Designing a nanobody against a bacterial SH3 domain-containing protein

An arginine lies on a strand of the target, offering a binder both a positive charge and a long flank to lean against. The target is a histone acetyltransferase Rv0428c-like SH3 domain-containing protein from Micromonosporaceae, possibly just one domain of it, and the binder is a 124-residue nanobody. Every complex described here is a model, and every binding outcome is a prediction drawn from those models.

Target sequence: MLGPQDVGHRVVVRRVVGVRDNRPLLTDALGTLTSITPTDLTIRTEAGQLTIARRSVVAAKRVPPPPQRRPGRG

Starting nanobody: QVQLQESGGGLVQAGESLRLSCAASGGTDSLDEMGWFRQAPGKEREFVASIFVINGPTYAMDFVKGRFTISRDNSKNTLYLQMNSLKPEDTAVYYCAAEAFTLRTTGVGNFAYWGQGTQVTVSS

The predicted pose of the binder on its target:
């Protein structure tokens, strides 16, 4: 599970957003962890900032940075 | 390359108990959810119960709540289903299934890995 030491790192967070037929409905968020409190975490994704209730999280981990696609120094 | 192998099935009388086991091997570090499904003859495979590997929340169908308990031994990478108060309606092939934390889905989990199944037969 994520903690303050993970702020600033790229993460994937899998959370429960509902229940269907007694099964958890899951969604993943991928992005940079920008803040974490006892109740919430915030991720900057490509689609924008997302605040996630920590009690809904069932899995989370750091992921490698995406491959760097930068112009040369010039 | 996750491989799952079930054991513990058999023939029992109604009211008795069985414990199913599922040994997981190969690539198991990436798993986030494991579960049990069952399929009776002529029926579609149905969800029984699941457990999240990292923090342990469980989900189960109403028809088994109070009778079946899903659990996992992390040190052995083994999933269990303790089945108590068995009924003839529980007769089915029981499948162990696992989902990796590498897929991005919205919805119920798509279990990518499956065992071969173990037969449970409950006679009256």
């Amino acid at each position: 599970m994520l903690g303050p030491q993970d702020v600033g790192h790229r993460v994937v967070v899998r959370r429960v957003v509902g229940v269907r037929d007694n099964r958890p409905l899951l969604t993943d968020a991928l992005g940079t962890l920008t803040s974490i409190t006892p109740t919430d975490l915030t991720i900057r994704t490509e689609a924008g900032q997302l605040t996630i209730a920590r009690r809904s999280v069932v899995a989370a981990k750091r992921v490698p940075p995406p491959p760097q696609r930068r112009p040369g120094r010039g | 390359q996750v491989q799952l192998q079930e054991s513990g099935g058999g023939l029992v009388q109604a009211g008795e108990s069985l414990r199913l086991s599922c040994a997981a091997s190969g690539g198991t570090d990436s798993l986030d959810e494991m579960g049990w499904f069952r399929q009776a003859p002529g029926k579609e495979r149905e969800f029984v119960a699941s457990i999240f590997v990292i923090n342990g929340p469980t989900y189960a169908m109403d028809f088994v709540k109070g009778r079946f308990t899903i659990s996992r031994d992390n040190s052995k990478n083994t999933l269990y289903l303790q089945m108590n108060s068995l009924k003839p309606e529980d007769t089915a092939v029981y499948y162990c299934a696992a989902e990796a934390f590498t897929l991005r889905t919205t919805g119920v989990g798509n279990f990518a890995y499956w065992g071969q199944g173990t037969q449970v037969t409950v006679s009256s």

Numbering runs sequentially along each chain, without an antibody numbering scheme. The arginine is the target's R14, and at the start it forms a salt bridge with the binder's D32 in CDR1. The binder's CDR2 lies against target P24, L26 and V57 to A59, its framework meets N22 and R23, and its CDR3 touches several strands. Each design is made from the baseline, the best design so far, and compared with it.

What happens when the binder takes D32N in CDR1 and Y59A in CDR2? The pair is predicted to impair binding severely, and no reliable pose emerges. Asparagine lacks the charge that D32 pairs with target R14, and alanine lacks the ring that Y59 rests on target P24. Either loss could be responsible.

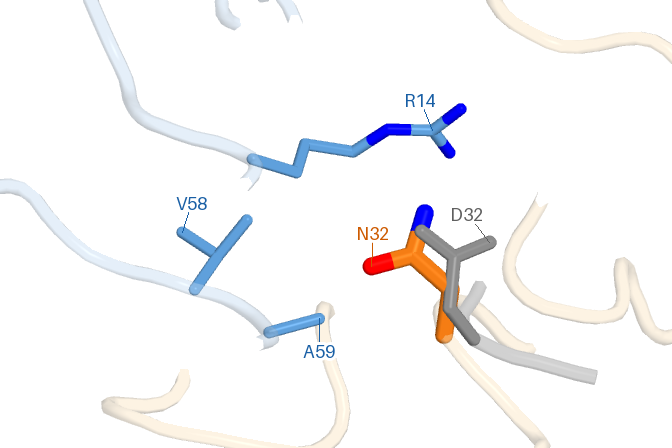
D32N is shown near target R14, V58 and A59, with the old side chain gray, the new one orange and target residues blue. The close-ups each come from a single predicted structure, whose polar contacts are dashed; only those that persist from model to model count as bonds in the text.

How does V108W, a much larger side chain in CDR3, fare? The modelled interface deteriorates sharply, leaving the binder's placement uncertain. V108 sits against target R23, and a spot that suits a compact valine probably has too little room for tryptophan.

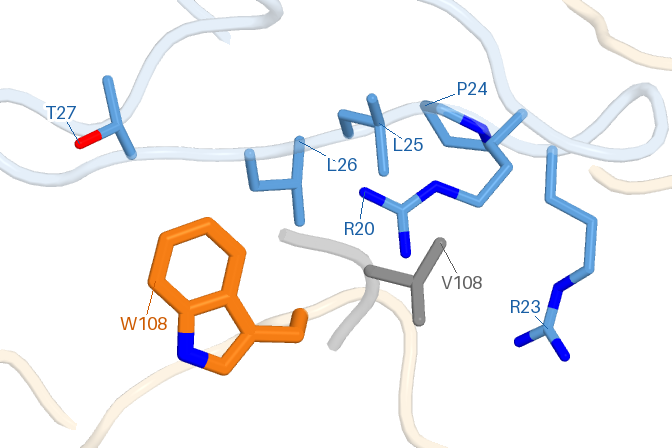
V108W is shown with target R20 and R23 to T27.

What about two smaller hydrophobic residues, I54V in CDR2 and F111L in CDR3? Together they are predicted to diminish binding greatly, with no dependable pose. In the baseline, I54 leans on target A59 and F111 only grazes target R23. Valine may fall short of A59, or the phenylalanine may support its own loop.

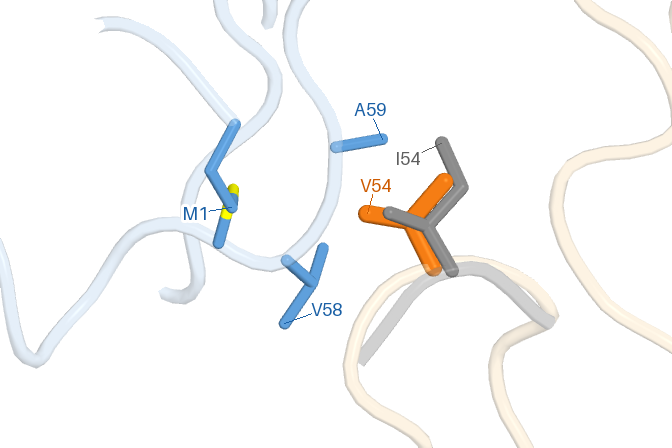
I54V is overlaid on the earlier pose beside target M1, V58 and A59.

What follows from F101Y and R104S, both in CDR3? The modelled interface deteriorates badly, and the binder finds no convincing position. F101 nestles among target V12, R14, A59, A60 and K61, with a backbone hydrogen bond to K61, whereas R104 just brushes target D28. An added hydroxyl could be awkward in such close surroundings, but its effect cannot be separated from the loss of the arginine.

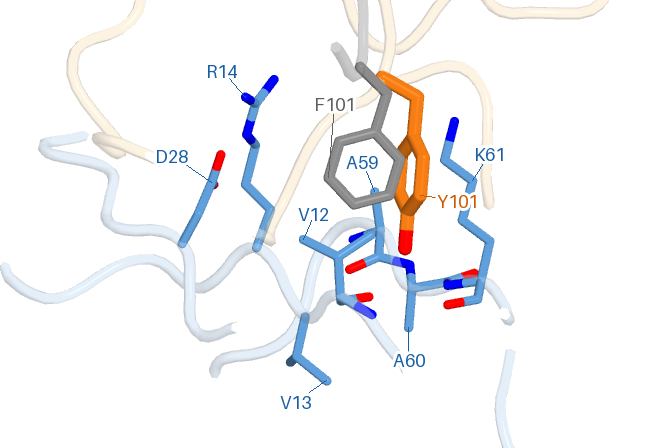
F101Y is overlaid on the earlier pose among target V12, R14, D28 and A59 to K61.

What does reversing a CDR3 charge with R104E do? It is predicted to impair binding. The glutamate makes no lasting contact, and target D28 may repel it. Binder L103 and V108 gain packing on target V63 and L26, but binder T106 and G107 lose their hydrogen bonds to T27 and L26, and D32 stops packing against R14. The loop seems to shift as a whole.

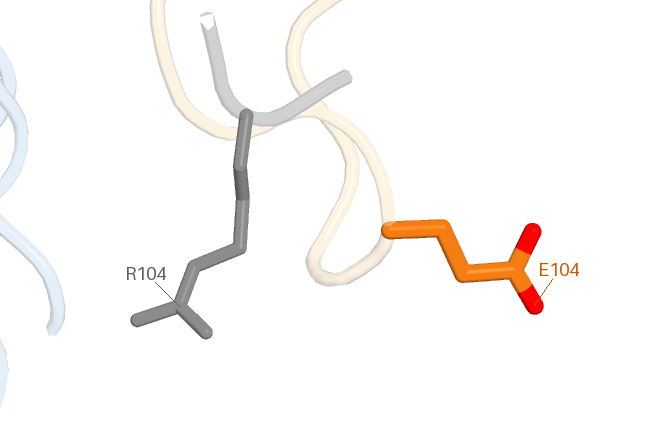
R104E is shown with the old binder overlaid on the new pose and no target residue close enough to draw.

How does the complex respond to A100V in CDR3? The modelled interface improves, and this design becomes the baseline. Valine, like the alanine before it, only skims target R14, while binder I54 gains a contact with target M1. The branched side chain may steady the loop, though its own contacts do not explain the gain.

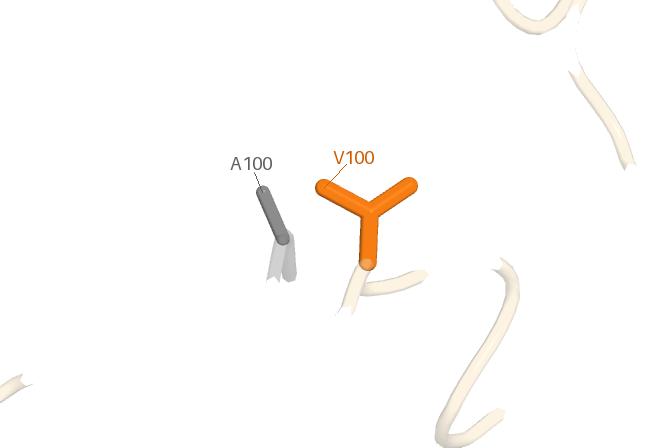
A100V is shown with no target residue close enough to draw.

What comes of shortening an acidic CDR1 side chain with E33D? The substitution is predicted to diminish binding. E33 lightly touches target P24 and L26, and aspartate keeps neither contact, although binder V108 picks up target L25. Since the charge is unchanged, length or shape probably matters here.

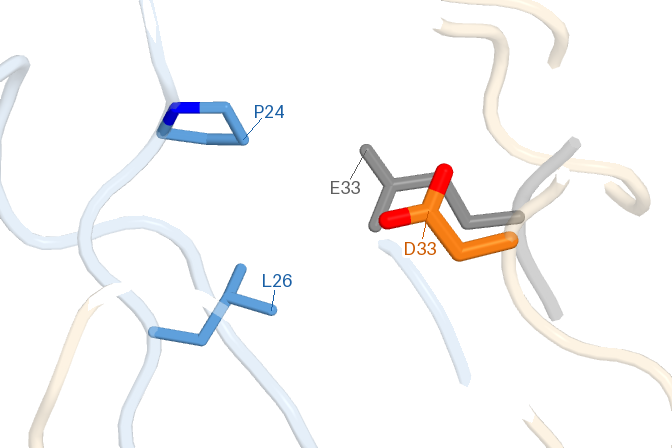
E33D is shown beside target P24 and L26.

Where do G109S and A112D in CDR3 lead? They are predicted to boost binding, and both join A100V in the baseline. Serine keeps the glycine's backbone hydrogen bond to target R23, and position 112 makes no stable target contact before or after. A stiffer loop or extra negative charge near an arginine-rich target could help, but the contacts reveal no cause.

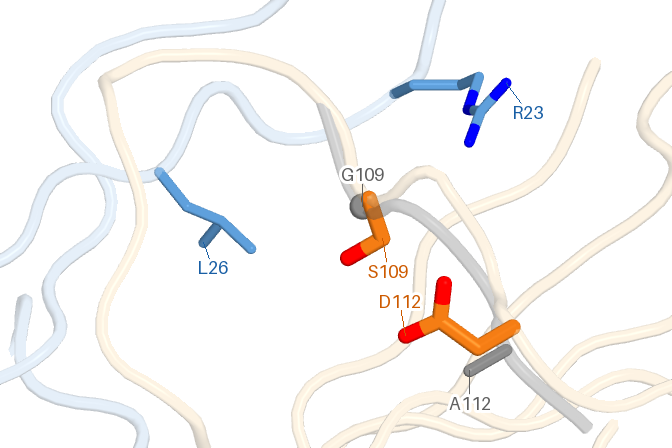
G109S and A112D are shown with target R23 and L26.

What is the effect of F52V in CDR2 with L103R in CDR3? The modelled interface deteriorates drastically, and no trustworthy pose remains. The ring of F52 spans target P24, L26 and V58, a hydrophobic patch that valine is probably too small to cover. L103 lies against target D28, and although arginine could in principle pair with that acid, this design shows no benefit from it.

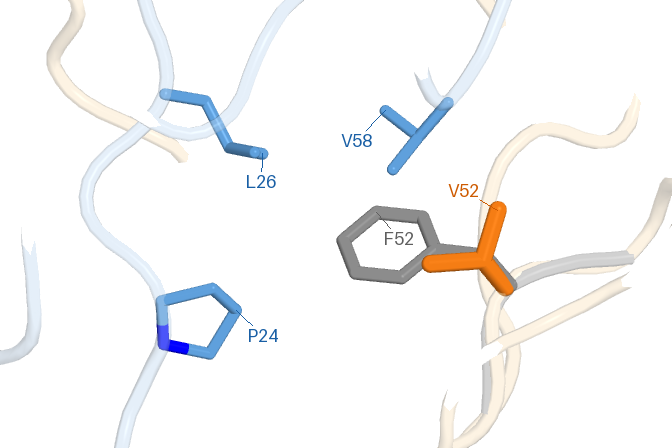
F52V is overlaid on the earlier pose beside target P24, L26 and V58.

And if the CDR3 threonines at 102 and 105 change through T102V and T105D? The pair is predicted to improve binding, and both substitutions are carried forward. Position 102 keeps its backbone hydrogen bond to target R14, and position 105 still only brushes target L26. Nearby, binder T106 gains packing on target L25 while binder R104 stops packing against R14. This suggests a resettling of the loop, for which neither substitution can be credited alone.

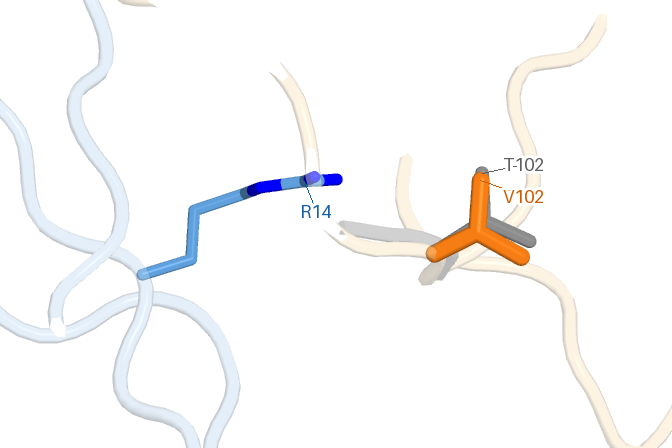
T102V is shown beside target R14.

What does N55D, an acid in place of an amide in CDR2, bring? The modelled interface deteriorates. N55 rests on target M1 and hydrogen-bonds to the backbone of target V57. Aspartate loses that bond and hardly reaches M1, and binder I54 slips off target A59. A likely reason is that asparagine can donate a hydrogen bond to a backbone carbonyl, which charged aspartate cannot.

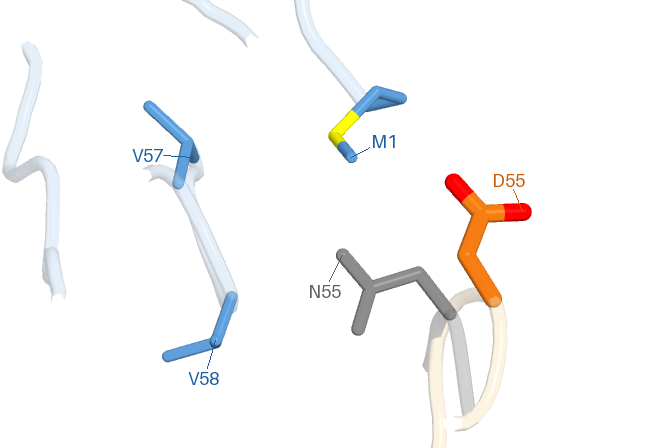
N55D is shown with target M1, V57 and V58.

How does adding a side chain in CDR3 with G107D turn out? It is predicted to diminish binding. The backbone-to-backbone hydrogen bond between G107 and target L26 disappears, as does the packing of binder T106 on target L25, and a new backbone bond from binder V100 to target R14 does not compensate. Glycine may permit a close approach or a backbone shape that other residues resist.

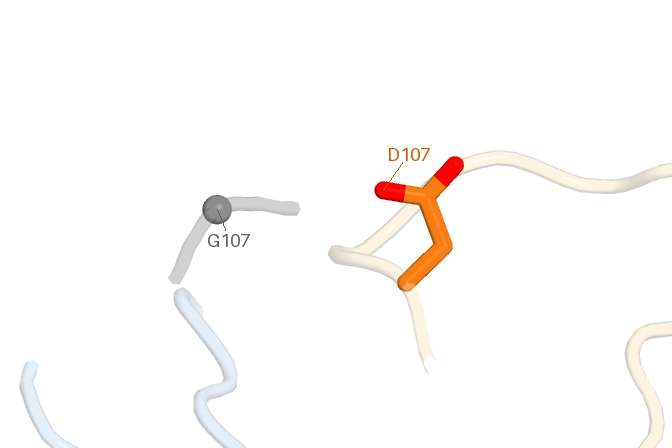
G107D is shown with the old binder overlaid on the new pose and no target residue close enough to draw.

What results from D32Y in CDR1 alongside T106D in CDR3? A large decline in the modelled interface follows. Tyrosine hydrogen-bonds to target R14 and lies against R14, V58 and A59, but the salt bridge is gone. Aspartate at 106 gives up threonine's packing on target L25 and T27 and its hydrogen bond to T27, merely grazing R14 and D28. Binder L103 and R104 also let go of D28, and I54 of A59. New contacts at one position can evidently accompany a poorer interface overall.

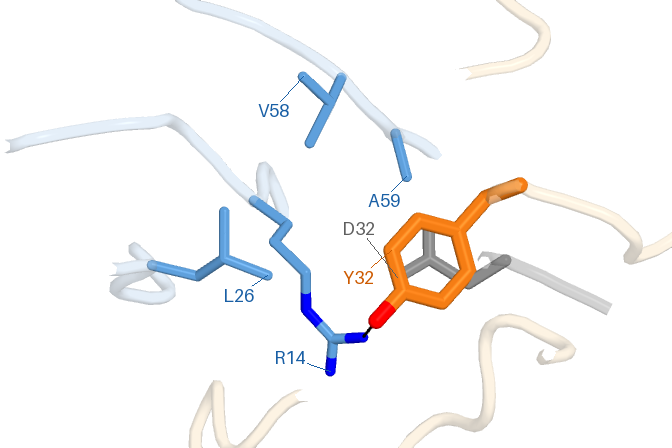
D32Y is shown with target R14, L26, V58 and A59.

How does histidine do in CDR3, as R104H? It is predicted to impair binding. In the baseline, R104 makes a backbone hydrogen bond to target D28 but sits close to the like charge of target R14. Histidine keeps that bond and both packs against and hydrogen-bonds to R14. This looks favorable, so the contacts leave the outcome unexplained.

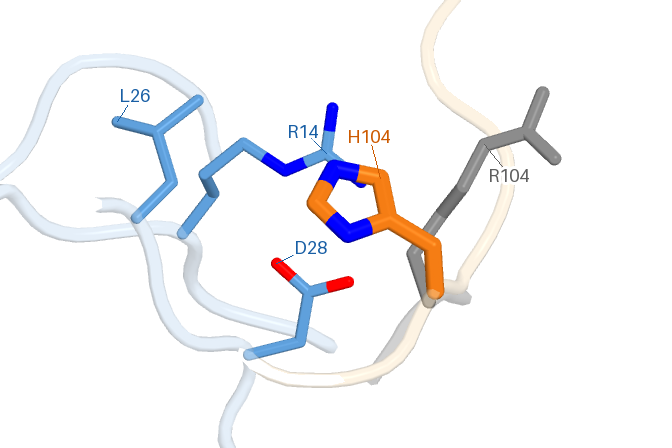
R104H is shown with target R14, L26 and D28.

What happens when CDR2 receives two glycines, S50G and Y59G? Binding is predicted to diminish steeply. S50 touches target P24 lightly and Y59 rests on it, while neither glycine holds a contact. Binder N55, M61 and F63 find new packing, but binder D62 loses its hydrogen bond to target N22 and I54 leaves M1. Both designs that remove the ring of Y59 fare poorly, hinting at its value, though each carries another substitution.

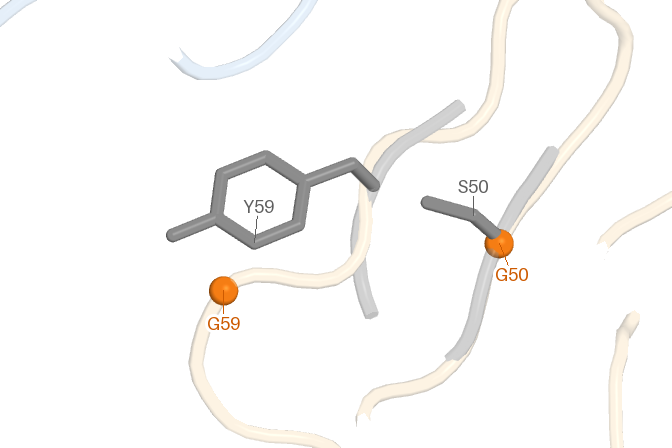
Y59G and S50G are shown with the old binder overlaid on the new pose and no target residue close enough to draw.

What about P57I in CDR2 together with G107E in CDR3? The modelled interface deteriorates markedly. Isoleucine loses the proline's faint contact with target V58, and binder N55 leaves target M1. Glutamate repeats the pattern of aspartate at 107: the bond to target L26 goes, and binder V100 gains one to R14. Here binder T106 loses both its packing on L25 and its hydrogen bond to T27. Removing the rigid proline may add to the cost.

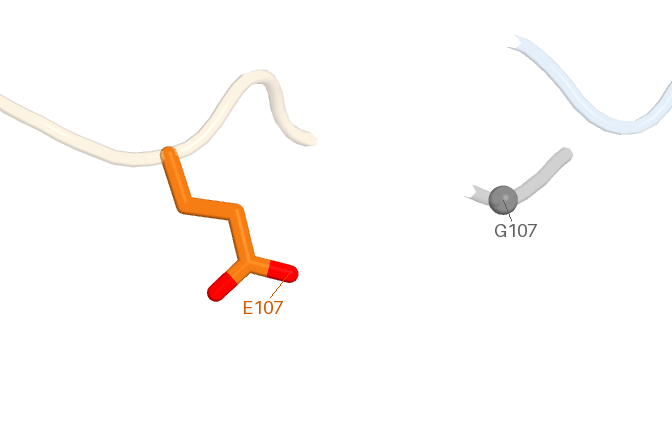
G107E is shown with the old binder overlaid on the new pose and no target residue close enough to draw.

How do the uncharged substitutions S50V in CDR2 and G107Q in CDR3 compare? They are predicted to impair binding strongly. Valine still skims target P24, and glutamine retains the backbone bond to target L26, so a side chain at 107 need not break it. CDR2 shifts, however: binder I54 and N55 leave target M1, and N55 trades its bond to V57 for one to the backbone of A60, settling against V58 and A59. Either substitution could drive that movement.

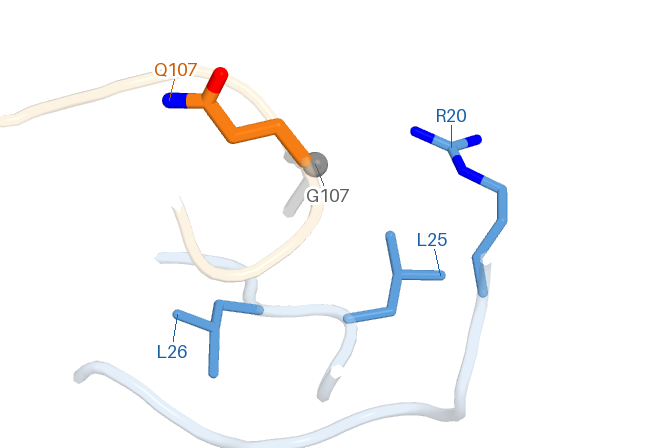
G107Q is shown with target R20, L25 and L26.

What does the polar substitution L103N do in CDR3? It is predicted to diminish binding greatly, and the pose becomes unreliable. Leucine rests against target D28, with the hydrophobic V12 and L30 nearby. Given the earlier result with arginine, this spot appears to prefer a nonpolar side chain despite the neighboring acid.

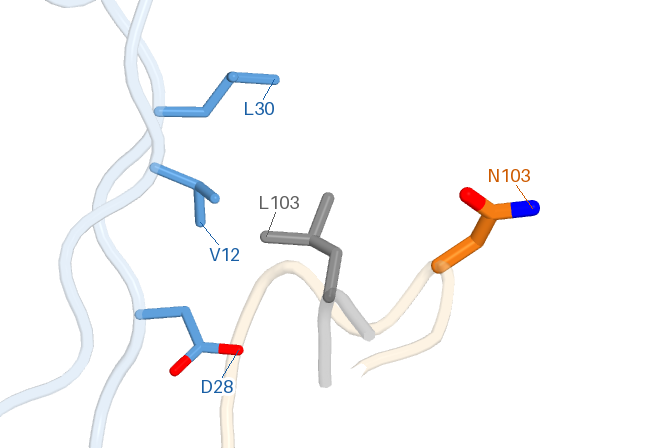
L103N is overlaid on the earlier pose beside target V12, D28 and L30.

How does a bulky aromatic residue fare in CDR1, as E33W? The modelled interface deteriorates severely, with no credible pose. Tryptophan may crowd target P24 and L26, which glutamate only just reaches. Since the shorter aspartate also does worse, the position seems to suit glutamate's length and slimness.

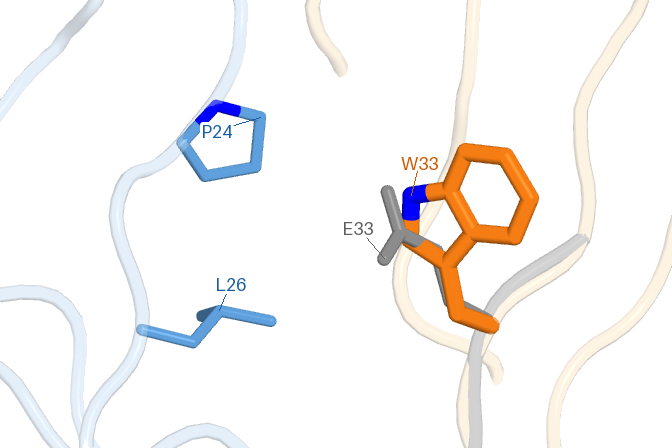
E33W is overlaid on the earlier pose beside target P24 and L26.

The best design overall carries A100V, T102V, T105D, G109S and A112D, all in CDR3. It is predicted to bind far better than the starting nanobody, and its interface is modelled with confidence.

Final nanobody: QVQLQESGGGLVQAGESLRLSCAASGGTDSLDEMGWFRQAPGKEREFVASIFVINGPTYAMDFVKGRFTISRDNSKNTLYLQMNSLKPEDTAVYYCAAEVFVLRDTGVSNFDYWGQGTQVTVSS

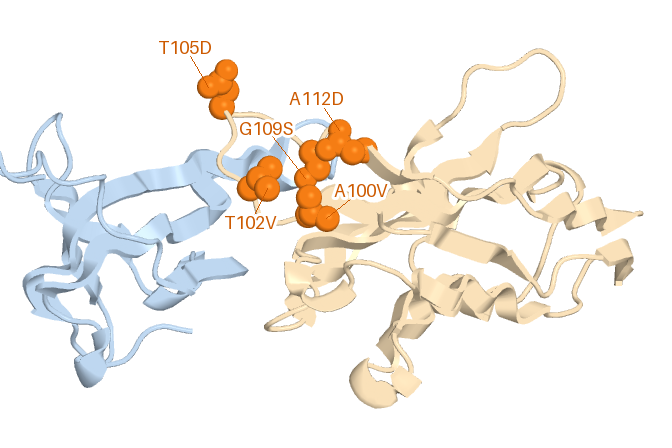
The final complex is shown with the target pale blue, the binder pale orange and the side chains that differ from the start as orange spheres.

The predictions favor a binder that keeps its hydrophobic cover: phenylalanine at 101 among target V12, R14 and A59 to K61, aromatic rings at 52 and 59 over P24, and isoleucine at 54 against M1 and A59. They also favor aspartate at 32 for the salt bridge to R14 and threonine at 106 for L25 and T27, although the evidence for all these positions comes from paired substitutions. Single substitutions argue more directly for glutamate at 33, a hydrogen-bond donor at 55, leucine at 103, arginine at 104, glycine at 107 and a compact side chain at 108. Framework F47, M61 and D62 complete the interface at target R23 and N22.

The predicted gains come from modest CDR3 substitutions at positions that touch the target lightly, through the backbone or not at all, preserving the loop's backbone bonds to R14, R23, L26, D28 and K61. The models disfavor tryptophan at 33 or 108, a polar residue at 103, and acids at 55, 104 or 107, however attractive negative charge may look against a target so rich in arginine.